The target is a DUF1107 domain-containing protein, or possibly one domain of it.

Target sequence: MKIFQRYNPLQIAKYVKTLFKGRLYIKDVGAFEFDKGKVMLPRVKDKQHLSVMSEINRQVLRLQAEYN

Starting antibody Fv, numbered sequentially along each chain: VH: QVQLVQSGAEVKKPGASVKVSCKASGYTSTNYLISWVRQAPGQGIEWMGWIIASEGLENYAQKVQGRVTMTTDRSTSTAYMDLRSLRSDDTAVYYCARRNHSVRDGILYIDPKDVWGQGTTVTVSS VL: DVVMTQSPLSLPVTLGQPASISCRSSQSLLHSDGNNLLNWFQQRPGQSPRRLIYKASNRVSGVPDRFSGSGSGTDFTLKISRVEAEDVGFYYCMQTLSKPKTFGGGTKVEIK

This is the structural model for those sequences.
């Protein structure tokens, strides 16, 4: 499980896209599961977890668009 | 079938701005990527950036970063490229290009088939 | 920026004969997903560009099968198996692996 000490959504999106499947932790936010190159719906559905999931997945889409 | 019609030729002085429009007509999808490129007289093609407005995503070439804004107006099916602080080396034909996209299970698919506008000549001279 | 070098700059061909255009990149275009992120575009005289080939070797729908792309890494080729009069114009390669997206300088195909 990768541990991110700082919230950098683009950096995390690169990791998620490259590893495709796994788990990660973000300091002061919590843990996330990812599969198929995207962050999955968190088990704890608070605003912060959902917002972080959405922003990371938006950056994954940005990375995909850049390669087209 | 989709057609893209761009706004007419522009003559500008250095320091001015230009806003080129790119209107889709005919059958259109609601999800698409708009790219902008330019071609200086007698030269090759330079990428300027792209926008996927439905996803809130854009990307600009560093050479024009800070001087360019790309937008869309869904109600009129029109894309815009606003280039500011014009210089003589911005003289070019500007093209828009459109590709349909979809997002399925977090995977972005962009159709390789593109549709292009006819080009807009922008001349920047003192 | 990734530099894309095309050769030749000018390619006079006889109708019905094959044509071959080379594109070399300053760095590998092979993405970790196994795709080479290289495109070919055609620009007929007085017209807008159009995409012919994506991911090095895939034809866009509606592009005649006399056009084919090949290559990997840093070296890529566009071939026209039998040149027709409508194939006159400029051909450009373009990479999408690295920002900014960059085009080659173009190859002018003309009938001799």
């Amino acid at each position: 499980m990768k541990i991110f000490q700082r919230y950098n959504p683009l950096q995390i999106a690169k990791y998620v896209k490259t590893l495709f499947k796994g788990r990660l932790y973000i300091k002061d936010v919590g843990a996330f599961e990812f599969d198929k190159g995207k962050v999955m719906l968190p088990r704890v559905k608070d605003k912060q977890h959902l917002s972080v999931m959405s922003e990371i997945n938006r950056q994954v889409l940005r990375l995909q668009a850049e390669y087209n | 079938q989709v057609q893209l019609v761009q706004s007419g030729a522009e003559v500008k002085k250095p320091g001015a701005s230009v806003k080129v429009s790119c209107k889709a007509s005919g059958y259109t999808s609601t999800n698409y990527l708009i790219s902008w490129v330019r071609q200086a007289p007698g030269q090759g093609i330079e990428w300027m950036g792209w926008i996927i407005a439905s996803e809130g995503l854009e990307n600009y070439a560093q050479k024009v970063q800070g001087r360019v804004t790309m937008t869309t107006d869904r109600s009129t099916s029109t894309a815009y490229m606003d280039l500011r602080s014009l210089r003589s080396d911005d003289t070019a034909v500007y093209y828009c290009a459109r590709r349909n996209h979809s997002v399925r299970d977090g995977i972005l698919y962009i159709d390789p088939k593109d549709v292009w506008g006819q080009g807009t000549t922008v001349t920047v001279s003192s | 920026d990734v530099v894309m070098t095309q050769s030749p700059l000018s390619l006079p061909v006889t109708l019905g004969q094959p044509a071959s255009i080379s594109c070399r990149s300053s760095q590998s275009l092979l993405h970790s997903d196994g795709n080479n992120l290289l495109n070919w575009f055609q620009q007929r005289p007085g017209q807008s560009p159009r995409r012919l080939i994506y991911k090095a070797s895939n034809r866009v729908s509606g592009v005649p099968d006399r056009f084919s792309g090949s290559g990997s890494g840093t070296d890529f080729t566009l071939k026209i198996s039998r040149v027709e009069a409508e194939d006159v114009g400029f051909y450009y390669c373009m990479q999408t692996l690295s920002k900014p997206k960059t085009f080659g300088g173009g190859t002018k195909v003309e009938i001799k």

Structures and changes in binding are all computed predictions, not measurements.

Round 1. If heavy Ile52→Leu, heavy Glu55→Tyr and light Leu97→Val are engineered in, the target is predicted to find the antibody a tighter partner. In CDR-H2, heavy Glu55 only grazes target Arg58 and Leu61, whereas tyrosine packs against Leu61 and makes a backbone hydrogen bond to Arg58. Heavy Leu52 drifts off target Ala65, and light Val97 withdraws from target Tyr67. Heavy Gly56 loses its bond to target Arg58, and heavy Asp105 its salt bridge to target Lys36. Covering the leucine may help, though no substitution is isolated. This variant becomes the incumbent.

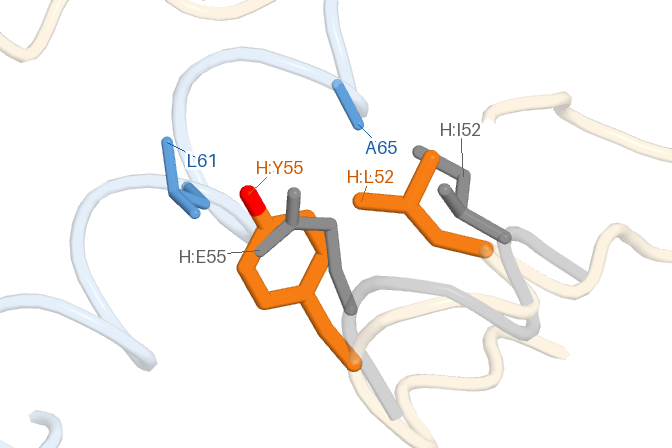
Heavy Glu55→Tyr and Ile52→Leu near target Leu61 and Ala65, with old side chains gray, new ones orange and the target blue. Each close-up shows one of several predicted models, with close polar atoms joined by dashes; the text counts only contacts that most of the models share.

Round 2. Under heavy Tyr55→Glu and light His31→Tyr, predicted binding is preserved. Glutamate now makes the same contacts as heavy Tyr55, so these do not require a ring. Light Tyr31, in CDR-L1, still rests on target Tyr67 and adds a hydrogen bond to Lys17, without net benefit. The incumbent stays.

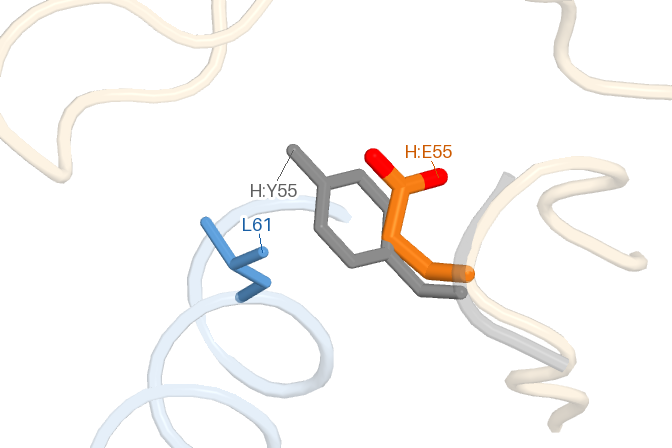
Heavy Tyr55→Glu beside target Leu61.

Round 3. The heavy Tyr109→Thr, Ile110→Leu and Asp111→Asn variant's computed affinity is maintained. Within CDR-H3, positions 109 and 111 have no lasting target contact before or after. Heavy Leu110 keeps target Asn68 but gives up Ala65, apparently at little cost. Nothing is carried forward.

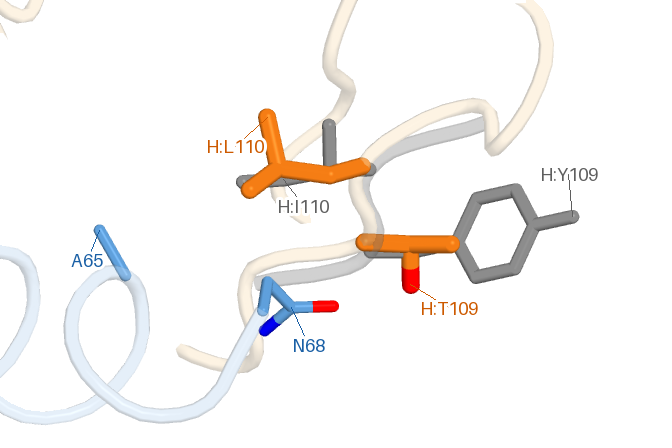
Heavy Ile110→Leu and Tyr109→Thr with target Ala65 and Asn68.

Round 4. Heavy Tyr55→Ala, Asp105→Tyr and Leu108→Ile: likely a poorer binder than the incumbent. Heavy Ala55 loses the bond to target Arg58 and hardly reaches Leu61. Heavy Ile108 trades target Ala65 for Leu61 and drops its backbone bond to Gln64. Heavy Tyr105 settles against target Lys36, and heavy Ile107 against Phe20, but this packing seemingly cannot repay the losses.

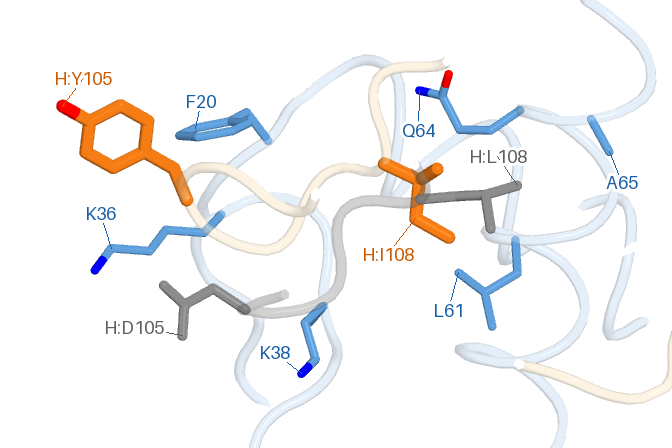
Heavy Leu108→Ile and Asp105→Tyr among target Lys36, Lys38, Gln64 and Ala65.

Round 5. If heavy Trp50→Glu and Ile110→Asp are introduced, the target is expected to find a far looser partner. No reliable complex emerges. In the incumbent, heavy Trp50 lies across target Arg62, Ala65 and Glu66, and heavy Ile110 covers Ala65 and Asn68. Carboxylates are costly to bury against an alanine, and one may also repel Glu66.

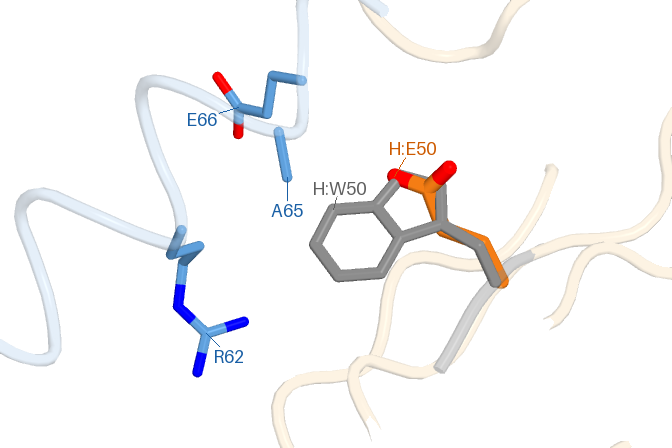
Heavy Trp50→Glu, laid onto the incumbent's pose, with target Arg62, Ala65 and Glu66.

Round 6. Modelled binding under heavy Tyr55→Thr, Leu57→Gly and Asn59→Asp is about the same. Glycine surrenders the leucine's packing on target Arg58, Leu61 and Arg62, and threonine retains only packing on Arg58. However, heavy Asp59 forms a salt bridge to target Arg62, heavy Leu52 reaches Leu61 and Ala65, and heavy Gly56 regains its bond to Arg58. Gains plausibly offset losses, and the incumbent stays.

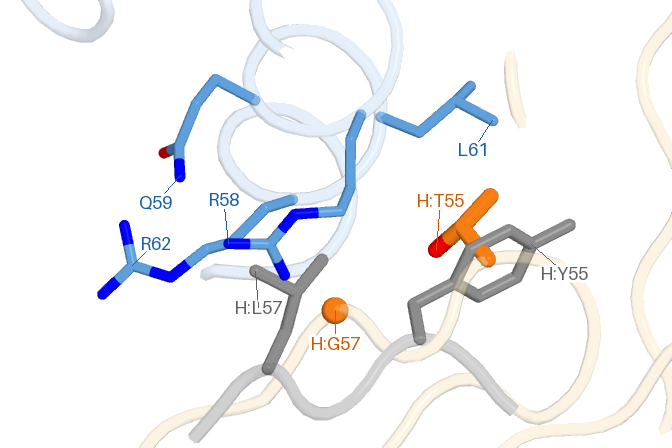
Heavy Leu57→Gly and Tyr55→Thr along target Arg58, Leu61 and Arg62.

Round 7. The heavy Tyr55→His, Leu57→Phe and Asp105→Arg variant's predicted affinity decreases. Heavy His55 keeps target Leu61 but loses the Arg58 bond, while heavy Phe57 touches both Arg58 and Arg62 yet misses Leu61. A flat ring may fit here less well than leucine. Heavy Arg105, like the aspartate, only brushes target Lys38, now with a like charge.

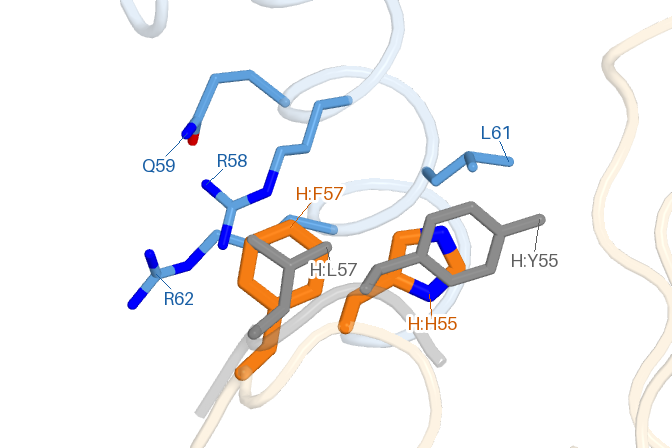
Heavy Leu57→Phe and Tyr55→His with target Arg58, Leu61 and Arg62.

Round 8. Heavy Leu57→Tyr, heavy Arg99→Met and light His31→Gln: probably a weaker binder than the incumbent. Heavy Tyr57 hydrogen-bonds to target Gln59 but, like phenylalanine, misses Leu61. Its neighbours suffer too: heavy Trp50 and Glu58 let go of target Arg62, and heavy Tyr55 loses its Arg58 bond. Light Gln31 scarcely meets target Tyr67. New packing by heavy Met99 on target Asn68, and heavy Ile107 on Lys36 and Lys38, appears insufficient.

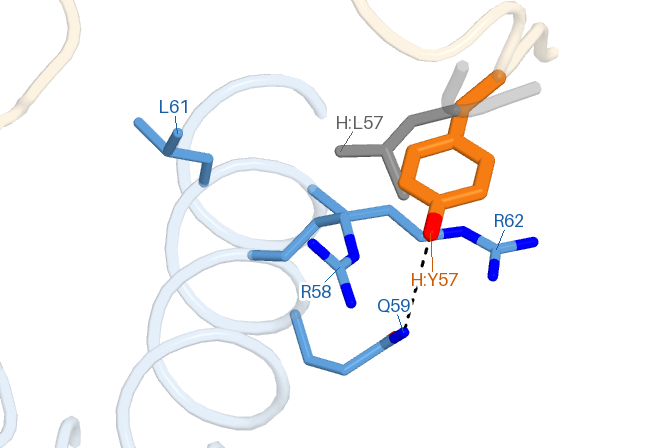
Heavy Leu57→Tyr beside target Arg58, Gln59, Leu61 and Arg62.

Round 9. If heavy Tyr55→Glu, heavy Arg99→Trp and light Thr96→Asn are built in, the target is predicted to find a much looser partner. The complex cannot be placed with confidence. Since heavy Glu55 is tolerated in round 2, suspicion falls on the other two. Light Thr96, in CDR-L3, normally bonds to the backbone of target Tyr67 and packs against Asn68; a tryptophan replacing heavy Arg99, which skims Asn68, could crowd that same spot.

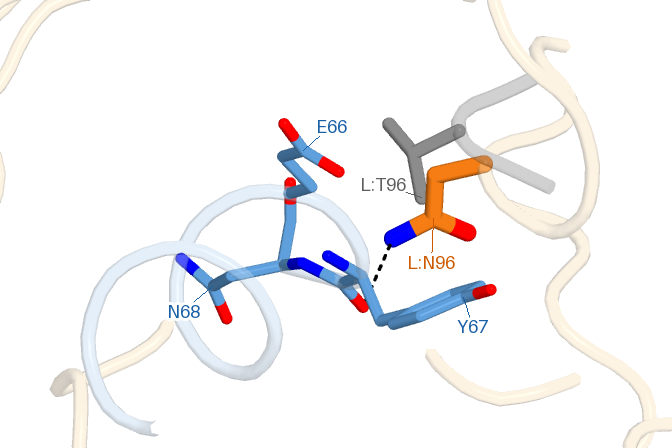
Light Thr96→Asn near target Glu66, Tyr67 and Asn68.

Round 10. Predicted binding under heavy Tyr55→Asp, Leu57→Arg and Val103→Leu is severely impaired, leaving no trustworthy pose. All three original residues pack against target Leu61. Two become charged, which should suit a leucine poorly, and heavy Arg57 would also face target Arg58 and Arg62.

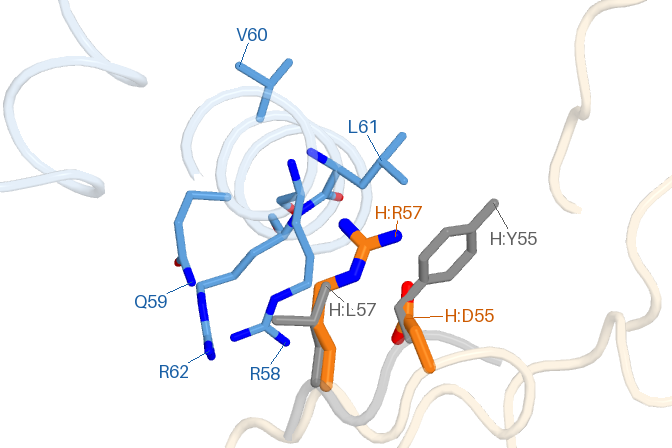
Heavy Leu57→Arg and Tyr55→Asp, laid onto the incumbent's pose, along target Arg58 to Arg62.

Round 11. The heavy Leu108→Val and light Thr96→Val variant's computed affinity falls. The shorter heavy Val108 holds target Gln64 but no longer reaches Ala65. Light Val96 packs against target Tyr67 and Asn68 but lacks threonine's hydroxyl, and the bond to the Tyr67 backbone disappears. Either loss could be responsible, despite closer packing of heavy Arg99 on target Asn68.

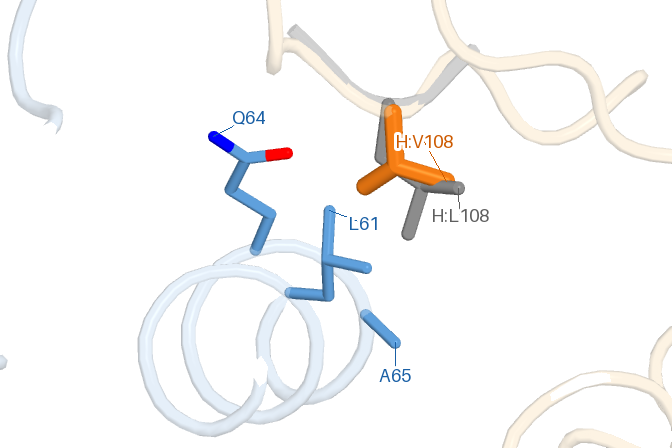
Heavy Leu108→Val with target Leu61, Gln64 and Ala65.

Round 12. Heavy Leu57→His and Val103→Trp: likely a far poorer binder than the incumbent. No dependable arrangement is found. Both positions normally touch target Leu61, where a polar ring and a much bulkier side chain may be hard to accommodate.

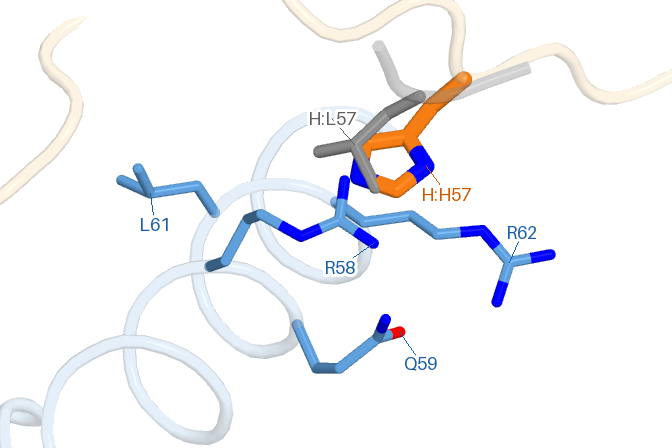
Heavy Leu57→His beside target Arg58, Leu61 and Arg62.

Round 13. If heavy Ile107→Leu, heavy Tyr109→Pro and light Lys99→Arg are engineered in, the target is expected to find a tighter partner. The pose shifts. Where heavy Ile107 only grazes target Gln64, leucine nestles among Gly37, Lys38, Asn57, Val60 and Leu61 and pairs backbone to backbone with Lys36. Heavy Leu33 gains target Ala65, heavy Leu52 gains Leu61, and heavy Gly56 bonds to Arg58. Backbone bonds from heavy Glu58 to target Arg62, and from heavy Gly106 and Leu108 to Gln64, are lost. Positions heavy 109 and light 99 stay clear of the target, though proline could reshape CDR-H3. This variant becomes the incumbent.

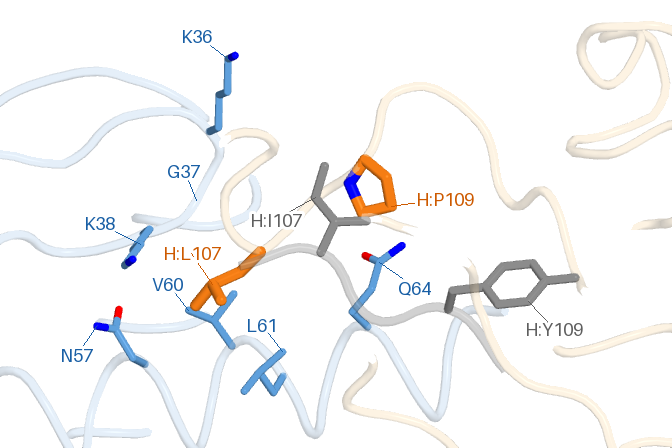
Heavy Ile107→Leu and Tyr109→Pro with target Lys36, Gly37, Lys38, Asn57, Val60 and Leu61.

Round 14. Modelled binding under heavy Leu52→Ile and Leu107→Ile, both reversions, is improved. Heavy Ile52 still packs against target Leu61, while heavy Ile107 keeps only Lys38, and heavy Leu108 leaves Phe20. In exchange, heavy Leu57 gains target Leu61, heavy Asn59 bonds to Glu66, and heavy Asp105 makes a backbone bond to Lys38. The many contacts of heavy Leu107 are evidently dispensable, which suggests that heavy Pro109 or light Arg99 contributes to the previous gain. This variant becomes the incumbent.

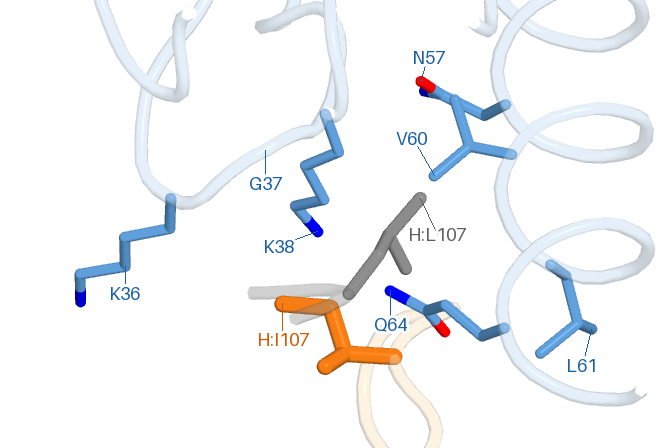
Heavy Leu107→Ile with target Lys36, Lys38, Val60 and Leu61.

Round 15. The heavy Ile52→Trp, light Leu37→Met and light Lys101→Gly variant's predicted affinity drops sharply, with no credible complex. Tryptophan may overfill the space that heavy Ile52 occupies against target Leu61. Glycine removes the lysine that bonds to the backbones of target Ala65 and Asn68 and packs on Glu66, while methionine alters a Tyr67 contact. Their shares cannot be separated.

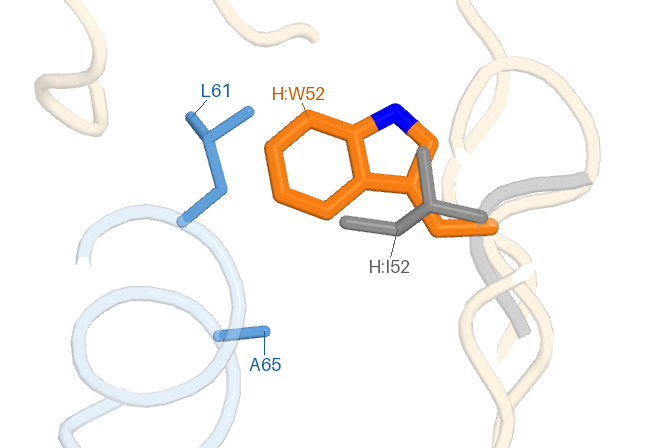
Heavy Ile52→Trp near target Leu61 and Ala65.

Round 16. Heavy Val103→Thr, heavy Pro112→Trp and light Tyr54→His: likely a much weaker binder than the incumbent. The polar heavy Thr103 leaves target Leu61, and light His54, in the framework, leaves Asn68. Heavy Trp112 still touches Asn68 but may crowd the site. Heavy Asn59 loses its bond to target Glu66, and light Asp33 its hold on Tyr67.

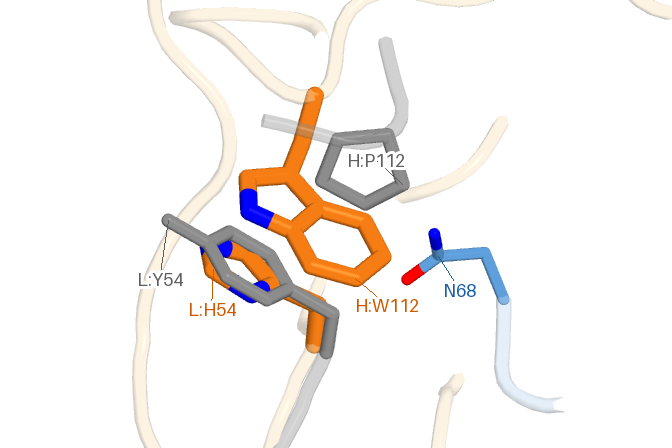
Heavy Pro112→Trp and light Tyr54→His around target Asn68, with the old binder laid onto the new pose.

The best design is the round 14 incumbent, carrying heavy Glu55→Tyr and Tyr109→Pro with light Leu97→Val and Lys99→Arg. It is predicted to bind far better than the start, with moderate confidence in its interface.

Final sequence: VH: QVQLVQSGAEVKKPGASVKVSCKASGYTSTNYLISWVRQAPGQGIEWMGWIIASYGLENYAQKVQGRVTMTTDRSTSTAYMDLRSLRSDDTAVYYCARRNHSVRDGILPIDPKDVWGQGTTVTVSS VL: DVVMTQSPLSLPVTLGQPASISCRSSQSLLHSDGNNLLNWFQQRPGQSPRRLIYKASNRVSGVPDRFSGSGSGTDFTLKISRVEAEDVGFYYCMQTVSRPKTFGGGTKVEIK

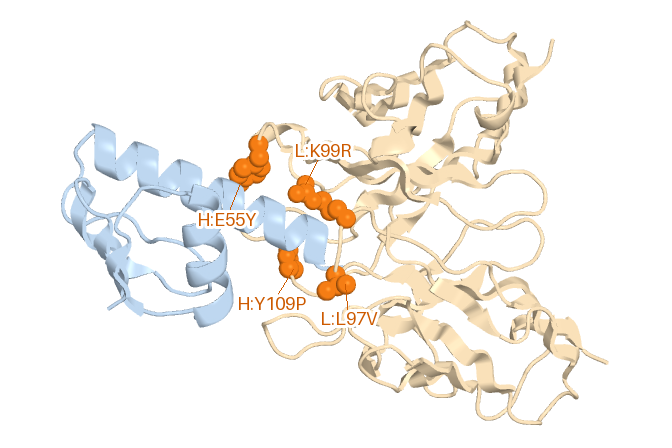
The whole final complex, target pale blue and binder pale orange, with side chains that differ from the start as orange spheres.

The predictions favor a binder that covers the target's helix from Arg58 to Tyr67, though grouped substitutions leave individual preferences inferred. Target Leu61 suits moderate aliphatic side chains at heavy 52, 57 and 103, joined by heavy Tyr55. Target Ala65 suits heavy Trp50 and Leu108, and Glu66 a hydrogen bond from heavy Asn59. Target Tyr67 and Asn68 suit packing from light His31, Leu37 and Tyr54, with light Thr96 and Lys101 bonding to the target's backbone. Proline at heavy 109 and arginine at light 99 are worth retaining together.

The predictions disfavor acids at heavy 50 and 110, rings or positive charge at heavy 57, tryptophan at heavy 52, 99, 103 or 112, and removal of the light chain's hydrogen-bond donors. Extra contacts alone are a poor guide when they come at the expense of those along the helix.